# Substitutions in a minibinder against YhbY

The starting design is a 65-residue minibinder that lays a helix and a strand against the ribosome assembly RNA-binding protein YhbY, from Gammaproteobacteria.

Target sequence: MALNAKQKKYLKGLGHTLSPVVTVADKGLTENVMLAIEEALDFHELIKVKVRQQRDARTDTYTEICDKTNAMLVNTIGMVLLIYRPSDKNKVELPGFKSL

Starting design: QYFSLEEFDALQDEAEALVLAEYPNAYAVYYYEIKDGKYSITKPEFKDENGNRLEDEYYEFFEEQ

This is the structural model for those sequences.
């Protein structure tokens, strides 16, 4: 399910008060890093992941994270990826999303 | 102890700089709560690429009262 512009704006606003929960180094997305991201998404639903790679590699890493987790891309700023995935924890109430 | 967002981000960056200088393939996981706009970190985790927890010296910045 894709986010509309109002939903992205809402999530970006919430994201300003968040700190990264996972930092990924040059090695990229190892199995243990992916498990940490999955666990954080399940618990928080909206998370920041800091990717400490050169700019050329970061786009591929962002794509792989979203593809493997099925999380929705909200924003990228520099080395930080903001992603959202609803879970049964119901931590984030997204306007216009719950009807499904 | 509670940190502002700016303080918490600075602590993460400082600790990560030390960790990555010695373990270039390490990753970090942070467990924290937000209460009244402040961050209460419960435990940082710095791990090598195999998931082994790194040495205690990297955690001292987060343990102050």
């Amino acid at each position: 399910m894709a986010l509309n512009a109002k939903q992205k704006k809402y999530l970006k606003g919430l994201g300003h008060t968040l700190s990264p929960v996972v930092t990924v180094a040059d090695k990229g997305l190892t199995e243990n890093v992916m498990l940490a991201i999955e666990e954080a998404l399940d618990f928080h639903e909206l998370i920041k992941v800091k990717v400490r790679q050169q700019r050329d590699a970061r786009t591929d890493t962002y794509t792989e994270i979203c593809d493997k987790t099925n999380a929705m891309l909200v924003n990228t700023i520099g080395m930080v990826l903001l992603i959202y995935r609803p879970s049964d924890k119901n931590k984030v109430e997204l306007p216009g999303f719950k009807s499904l | 102890q509670y940190f502002s967002l700016e303080e918490f981000d600075a602590l993460q960056d400082e600790a990560e700089a030390l960790v990555l200088a010695e373990y270039p393939n390490a990753y970090a996981v942070y467990y924290y709560e937000i209460k009244d706009g402040k961050y209460s970190i419960t435990k940082p985790e710095f791990k090598d690429e195999n998931g082994n927890r790194l040495e205690d010296e990297y955690y001292e910045f987060f343990e102050e009262q």

The binder's first strand pairs backbone to backbone with target Val21 and Thr23. Its first helix runs from the target loop spanning Thr17 to Pro20 toward target Lys50 and Arg52, which it meets with acidic side chains.

All structures and binding outcomes here are computed predictions; none comes from an assay. Each mutant carries substitutions in the binder and is compared with the baseline, the best design so far.

## The first helix and second strand

Problem. Is the Leu5 to Lys mutant expected to bind less well than the baseline?

Solution. No; far better binding is expected. Early in the first helix, leucine rests against target Thr17 and Ser19. Lysine lies along target Thr17 and Leu18 and hydrogen-bonds to the Leu18 backbone. That bond, impossible for a leucine side chain, plausibly outweighs repulsion from nearby target Lys48. Binder Gln12 and Leu20 also gain contact with target Pro20 and Ala25, respectively. Lys5 joins the baseline.

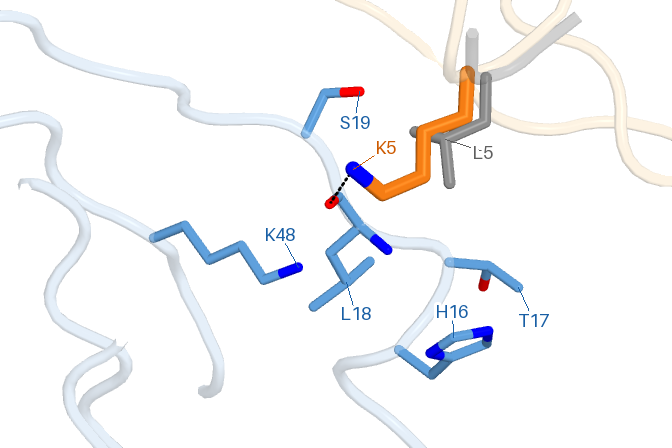
Leu5 to Lys, with the old side chain gray, the new one orange, and target residues including Thr17, Leu18 and Lys48 blue. Each close-up shows one of several predicted models, with close polar atoms joined by dashes; the text goes by what most predictions agree on, which may be fewer bonds.

Problem. Would the Ile41 to Leu mutant be predicted to bind less well than the baseline?

Solution. No, it is predicted to bind about as well. Neither isomer makes lasting contact with the target from this second-strand position. Binder Gln12 loses its packing with target Pro20 and its hydrogen bond to target Lys50, apparently at little cost. The baseline keeps Ile41.

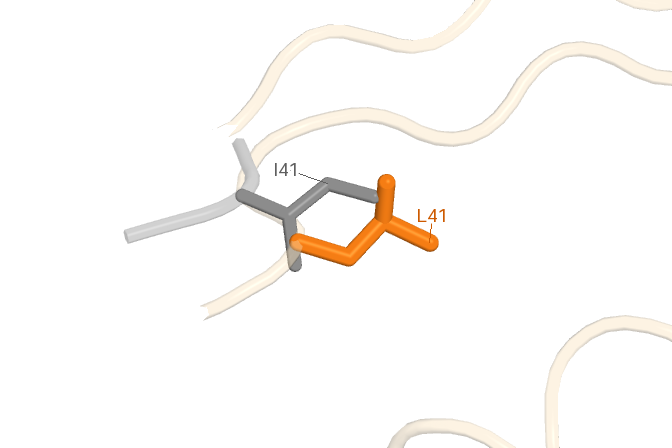
Ile41 to Leu, with no target residue near enough to draw.

Problem. Does Lys38 to Leu bring about stronger predicted binding than the baseline's?

Solution. No; predicted binding roughly matches it. This second-strand side chain has no stable target partner, whether charged or hydrophobic. The same two contacts of binder Gln12 disappear, again without evident penalty. Lys38 stays.

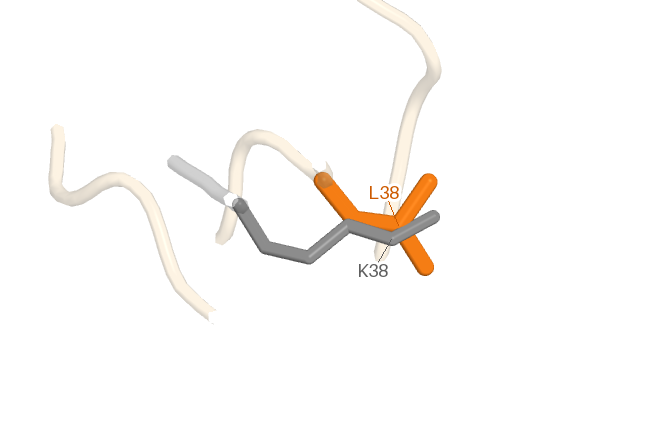
Lys38 to Leu, with no target residue in range.

## The first strand and the basic patch

Problem. Good or bad for predicted binding: Gln12 to Met together with Tyr27 to Leu?

Solution. Very bad, by prediction. In the baseline, helix residue Gln12 hydrogen-bonds to the target's Pro20 backbone and Lys50, while Tyr27 on the first strand covers target Asn32 and Val33. The mutant cannot be placed reliably on the target. Losing glutamine's amide could matter, but the two substitutions cannot be separated here. The pair is dropped.

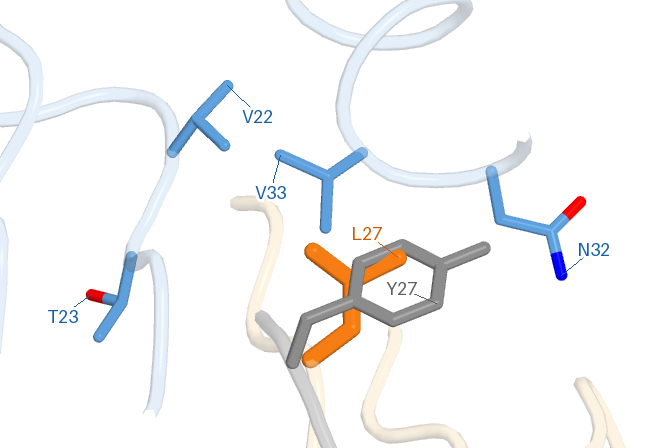
Tyr27 to Leu beside target Val22, Thr23, Asn32 and Val33.

Problem. True or false: relative to the baseline, Ala28 to Tyr is predicted to favor binding.

Solution. False; it is expected to disfavor binding strongly. Binder Ala28 shares a backbone hydrogen bond with target Thr23, and the mutant has no dependable bound arrangement. A bulky ring probably cannot fit where the two strands draw together. Ala28 is retained.

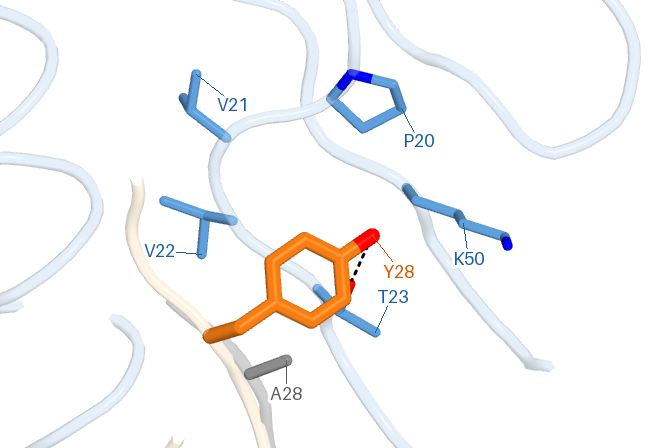
Ala28 to Tyr near target Pro20 through Thr23 and Lys50.

Problem. Is the Asp13 to Trp mutant expected to bind less well than the baseline?

Solution. No, comparable binding is expected. From the first helix, aspartate forms salt bridges with target Lys50 and Arg52. Tryptophan instead leans on both and on target Met79, while its backbone hydrogen-bonds to Arg52. Long basic side chains offer a good surface for an aromatic ring, so packing may make up for the lost charge pairing. The baseline is unchanged.

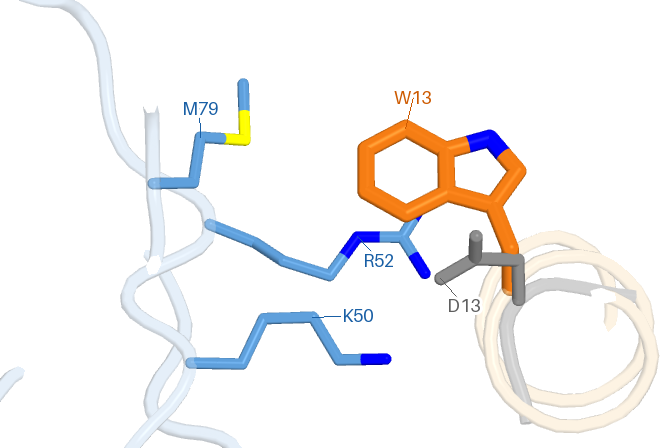
Asp13 to Trp with target Lys50, Arg52 and Met79.

Problem. Would a mutant combining Pro24 to Trp and Ala26 to Leu be predicted to bind less well than the baseline?

Solution. Yes, far less well in the prediction. Both original residues sit in the loop before the first strand and only graze target Ala25. No trustworthy complex emerges for the mutant. Such faint contacts explain little, though removing proline or adding bulk might reshape the loop. Neither substitution is kept.

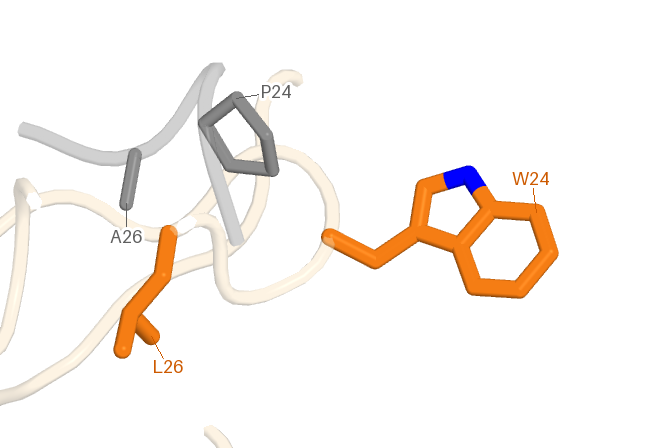
Pro24 to Trp and Ala26 to Leu, laid onto the earlier design's pose, with no target residue close enough to show.

Problem. Does Ala17 to Asp, together with Tyr27 to Leu, bring about stronger computed binding?

Solution. Yes, stronger binding is predicted. Alanine on the first helix merely brushes target Arg52, whereas aspartate forms a salt bridge with it. Leucine meets target Asn32 and Val33, as tyrosine does. Binder Tyr39 gains hydrogen bonds to target Ser19, while binder Asp13 loses its bridge to Arg52 and binder Asn50 its backbone bond to Asn32. The new charge pair is an appealing explanation, but neither substitution is tested alone. Both enter the baseline, showing that Leu27 can be accommodated.

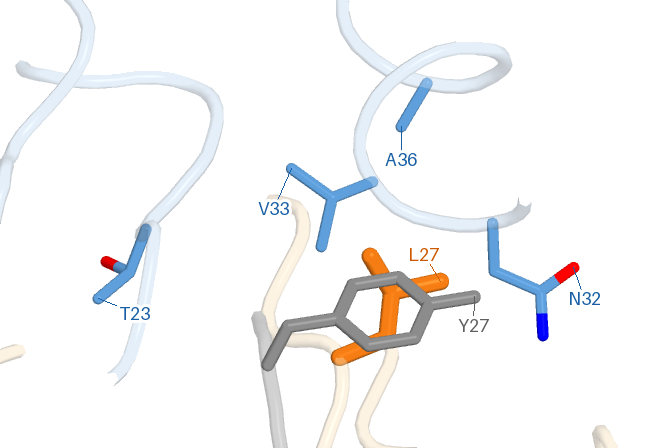
Tyr27 to Leu among target Thr23, Asn32, Val33 and Ala36.

## Along the first helix and its neighbors

Problem. Good or bad for modelled binding: Lys5 to Arg with Gln12 to Leu?

Solution. Bad, with a large predicted loss. Binder Lys5 and Gln12 bond to the target backbone at Leu18 and Pro20, respectively, and with both replaced the binder's placement becomes uncertain. Arginine keeps the charge but has a broader tip, while leucine's side chain cannot hydrogen-bond. Either could be responsible. The baseline stands.

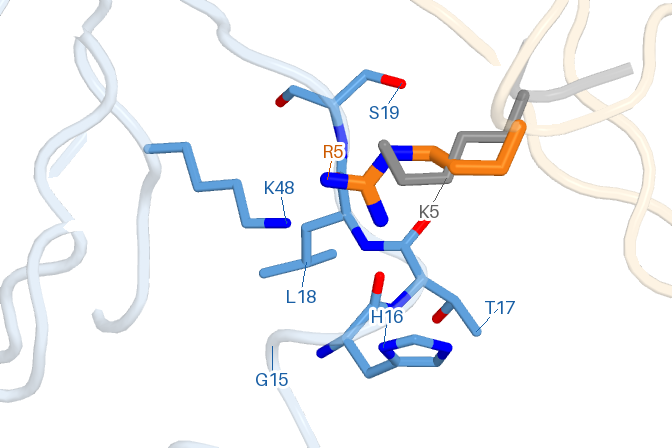
Lys5 to Arg, overlaid on the earlier design's pose, near target Gly15 through Ser19 and Lys48.

Problem. True or false: Lys5 to Glu plus Ala26 to Glu is expected to favor binding.

Solution. False; computed binding is far weaker, with no reliable bound arrangement. Glutamate at binder position 5 might attract target Lys48, but it cannot donate lysine's hydrogen bond to the target Leu18 backbone. Binder Ala26 has no persistent target contact, yet a charge there could disturb its loop, so the cause remains open. Both substitutions are discarded.

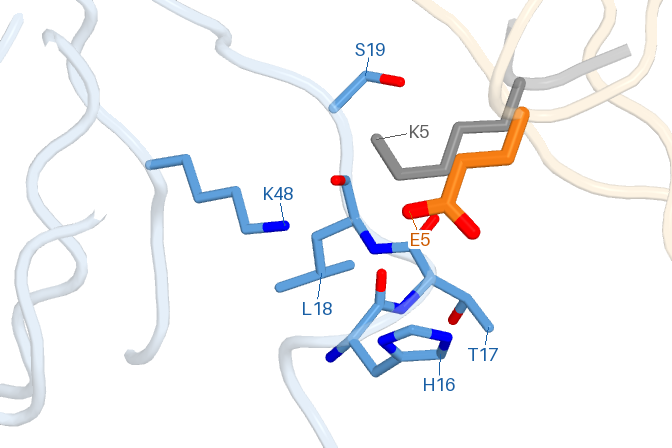
Lys5 to Glu, superimposed on the earlier design's pose, with target His16 through Ser19 and Lys48.

Problem. Is the Glu22 to Asp mutant expected to bind less well than the baseline?

Solution. Yes, the predicted binding is weaker. Neither acid engages the target from this site late in the first helix. Binder Tyr39 loses its hydrogen bonds and packing with target Ser19, though that need not be the cause. Aspartate's lower helix propensity is one possible reason. Glu22 remains.

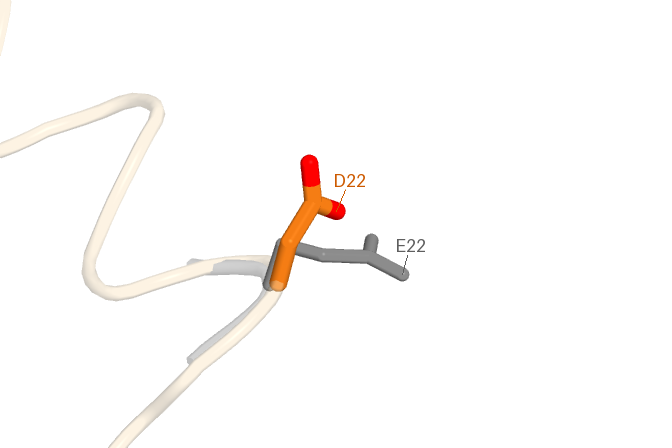
Glu22 to Asp, with no target residue close enough to appear.

Problem. Would the mutant with Val29 to Ile and Lys38 to Leu be predicted to bind less well than the baseline?

Solution. Yes, it is expected to bind far less well. On the first strand, valine lightly contacts target Val21, Val22 and Ala36; isoleucine presses against Ala36. Binder position 38 still has no target partner. Elsewhere, binder Gln12 loses its bond to target Lys50, binder Leu20 its contact with target Ala25, and binder Tyr39 its bond to the target Ser19 backbone. Since Lys38 to Leu alone is neutral on an earlier baseline, suspicion falls on isoleucine's extra bulk. The pair is rejected.

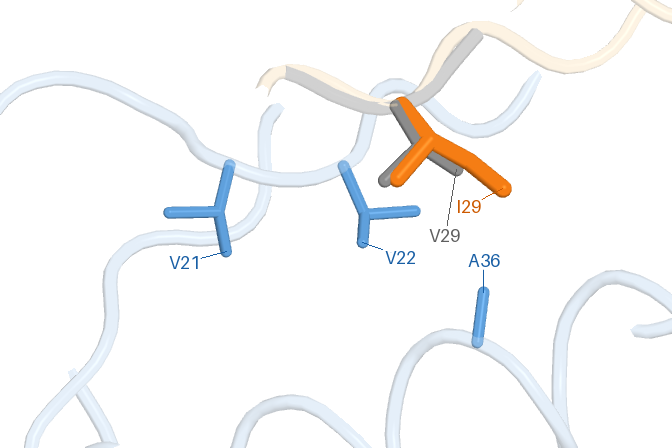
Val29 to Ile facing target Val21, Val22 and Ala36.

Problem. Does Asp9 to Glu bring about stronger predicted binding than the baseline's?

Solution. No, modelled binding weakens. Both acids hydrogen-bond to target Ser19 from the first helix, and the longer glutamate adds packing against Ser19 and target Pro20. However, binder Lys5 loses its bond to the target Leu18 backbone, suggesting that the extra length unsettles the fit along this loop. Asp9 stays.

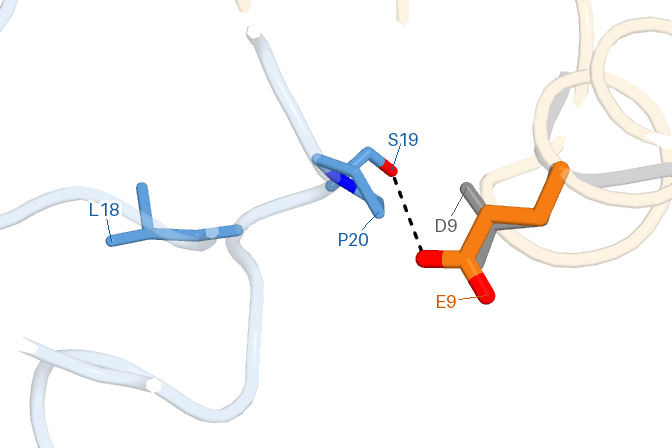
Asp9 to Glu alongside target Leu18, Ser19 and Pro20.

Problem. Good or bad for computed binding: Lys5 to Leu?

Solution. Bad, and the predicted drop is large. Restoring the starting residue removes the amine that bonds to the target Leu18 backbone, and no convincing bound structure is found. This single reversal supports the inference that the site rewards a hydrogen-bond donor over a purely hydrophobic chain. Lys5 is kept.

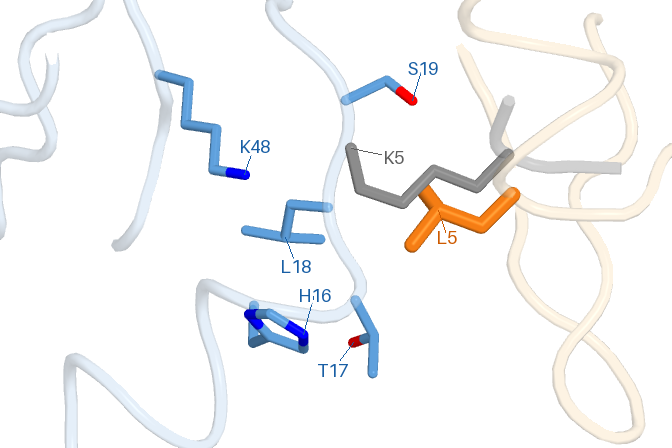
Lys5 to Leu near target His16 through Ser19 and Lys48.

## The supporting scaffold and the contact face

Problem. True or false: relative to the baseline, Pro44 to Leu is predicted to favor binding.

Solution. True, according to the prediction. Neither residue holds a target contact from the second strand, and binder Tyr39 loses its hydrogen bonds and packing with target Ser19, so the contacts do not explain the gain. Leucine restores a backbone NH and may suit the strand better than proline. Leu44 joins the baseline.

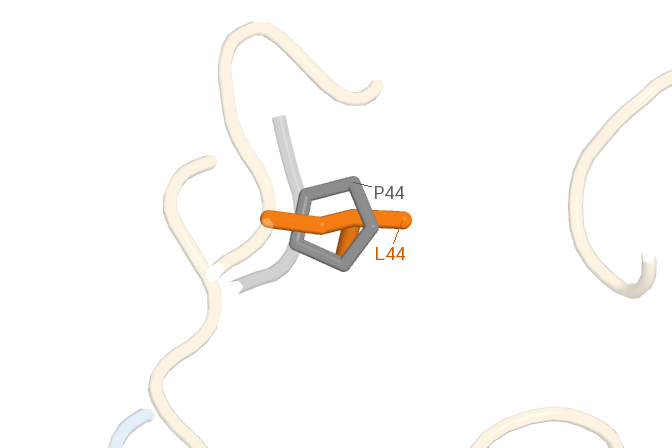
Pro44 to Leu, with no target residue within drawing distance.

Problem. Is the mutant with Gln12 to Met and Phe61 to Pro expected to bind less well than the baseline?

Solution. Yes, the expected binding is much weaker. Methionine still touches target Pro20 but lacks glutamine's hydrogen bonds to that residue's backbone and to target Lys50. Binder position 61 makes no regular target contact either way, though proline could disrupt the second helix. Either defect might account for the loss, and neither substitution is adopted.

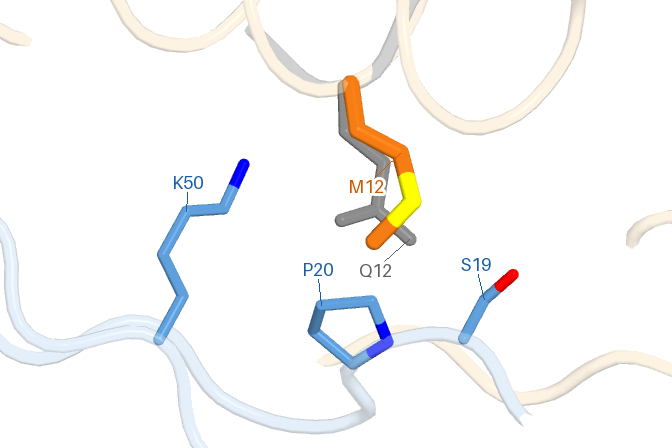
Gln12 to Met beside target Ser19, Pro20 and Lys50.

Problem. Would the mutant with Asp9 to Glu and Leu27 to Val be predicted to bind less well than the baseline?

Solution. Yes, it is computed to bind far less well. Glutamate again keeps the bond to target Ser19 and adds packing there and at target Pro20, while binder Gln12 loses its packing with Pro20. Valine still reaches target Asn32 and Val33. Glu9 is already unfavorable alone and probably contributes; the shorter valine's share is unresolved. The baseline holds.

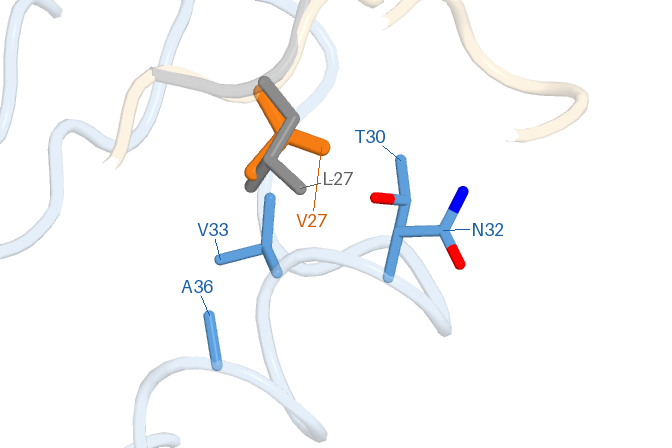
Leu27 to Val near target Thr30, Asn32, Val33 and Ala36.

## The whole interface

The best design carries Leu5 to Lys, Ala17 to Asp, Tyr27 to Leu and Pro44 to Leu. It has a confidently modelled interface and is predicted to bind far better than the start.

Final design: QYFSKEEFDALQDEAEDLVLAEYPNALAVYYYEIKDGKYSITKLEFKDENGNRLEDEYYEFFEEQ

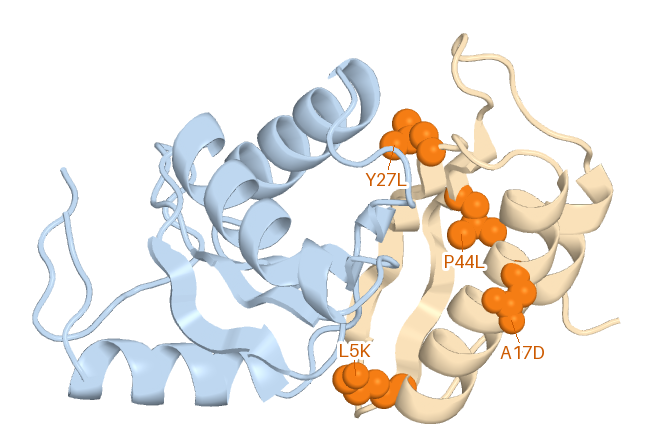
The final complex, with the target pale blue, the binder pale orange and side chains that differ from the start as orange spheres.

Along the target loop from Thr17 to Pro20, the predictions favor hydrogen-bonding side chains of suitable reach. Binder Lys5 has the clearest support, and aspartate beats glutamate at position 9. Gln12 appears worth keeping, although it is only replaced in double mutants. Binder Phe8, Tyr32 and Tyr39 also contact this loop but are untested.

Opposite target Lys50 and Arg52, the favored binder presents an acidic helix face of Asp13, Glu16 and Asp17, with tryptophan tolerated at 13. Its strand pairs with the target through Ala28 and Tyr30, and the predictions favor a small residue at 28 and probably valine at 29. Leucine at 27 is compatible with the target helix at Asn32 and Val33.

Away from the contact face, the predictions favor residues suited to the binder's fold, such as glutamate at helix position 22 and leucine at strand position 44. They argue against crowding the paired strands, lengthening Asp9 and removing donors to the target loop's backbone, and more tentatively against bulky residues at 24 and 26 or proline in the second helix.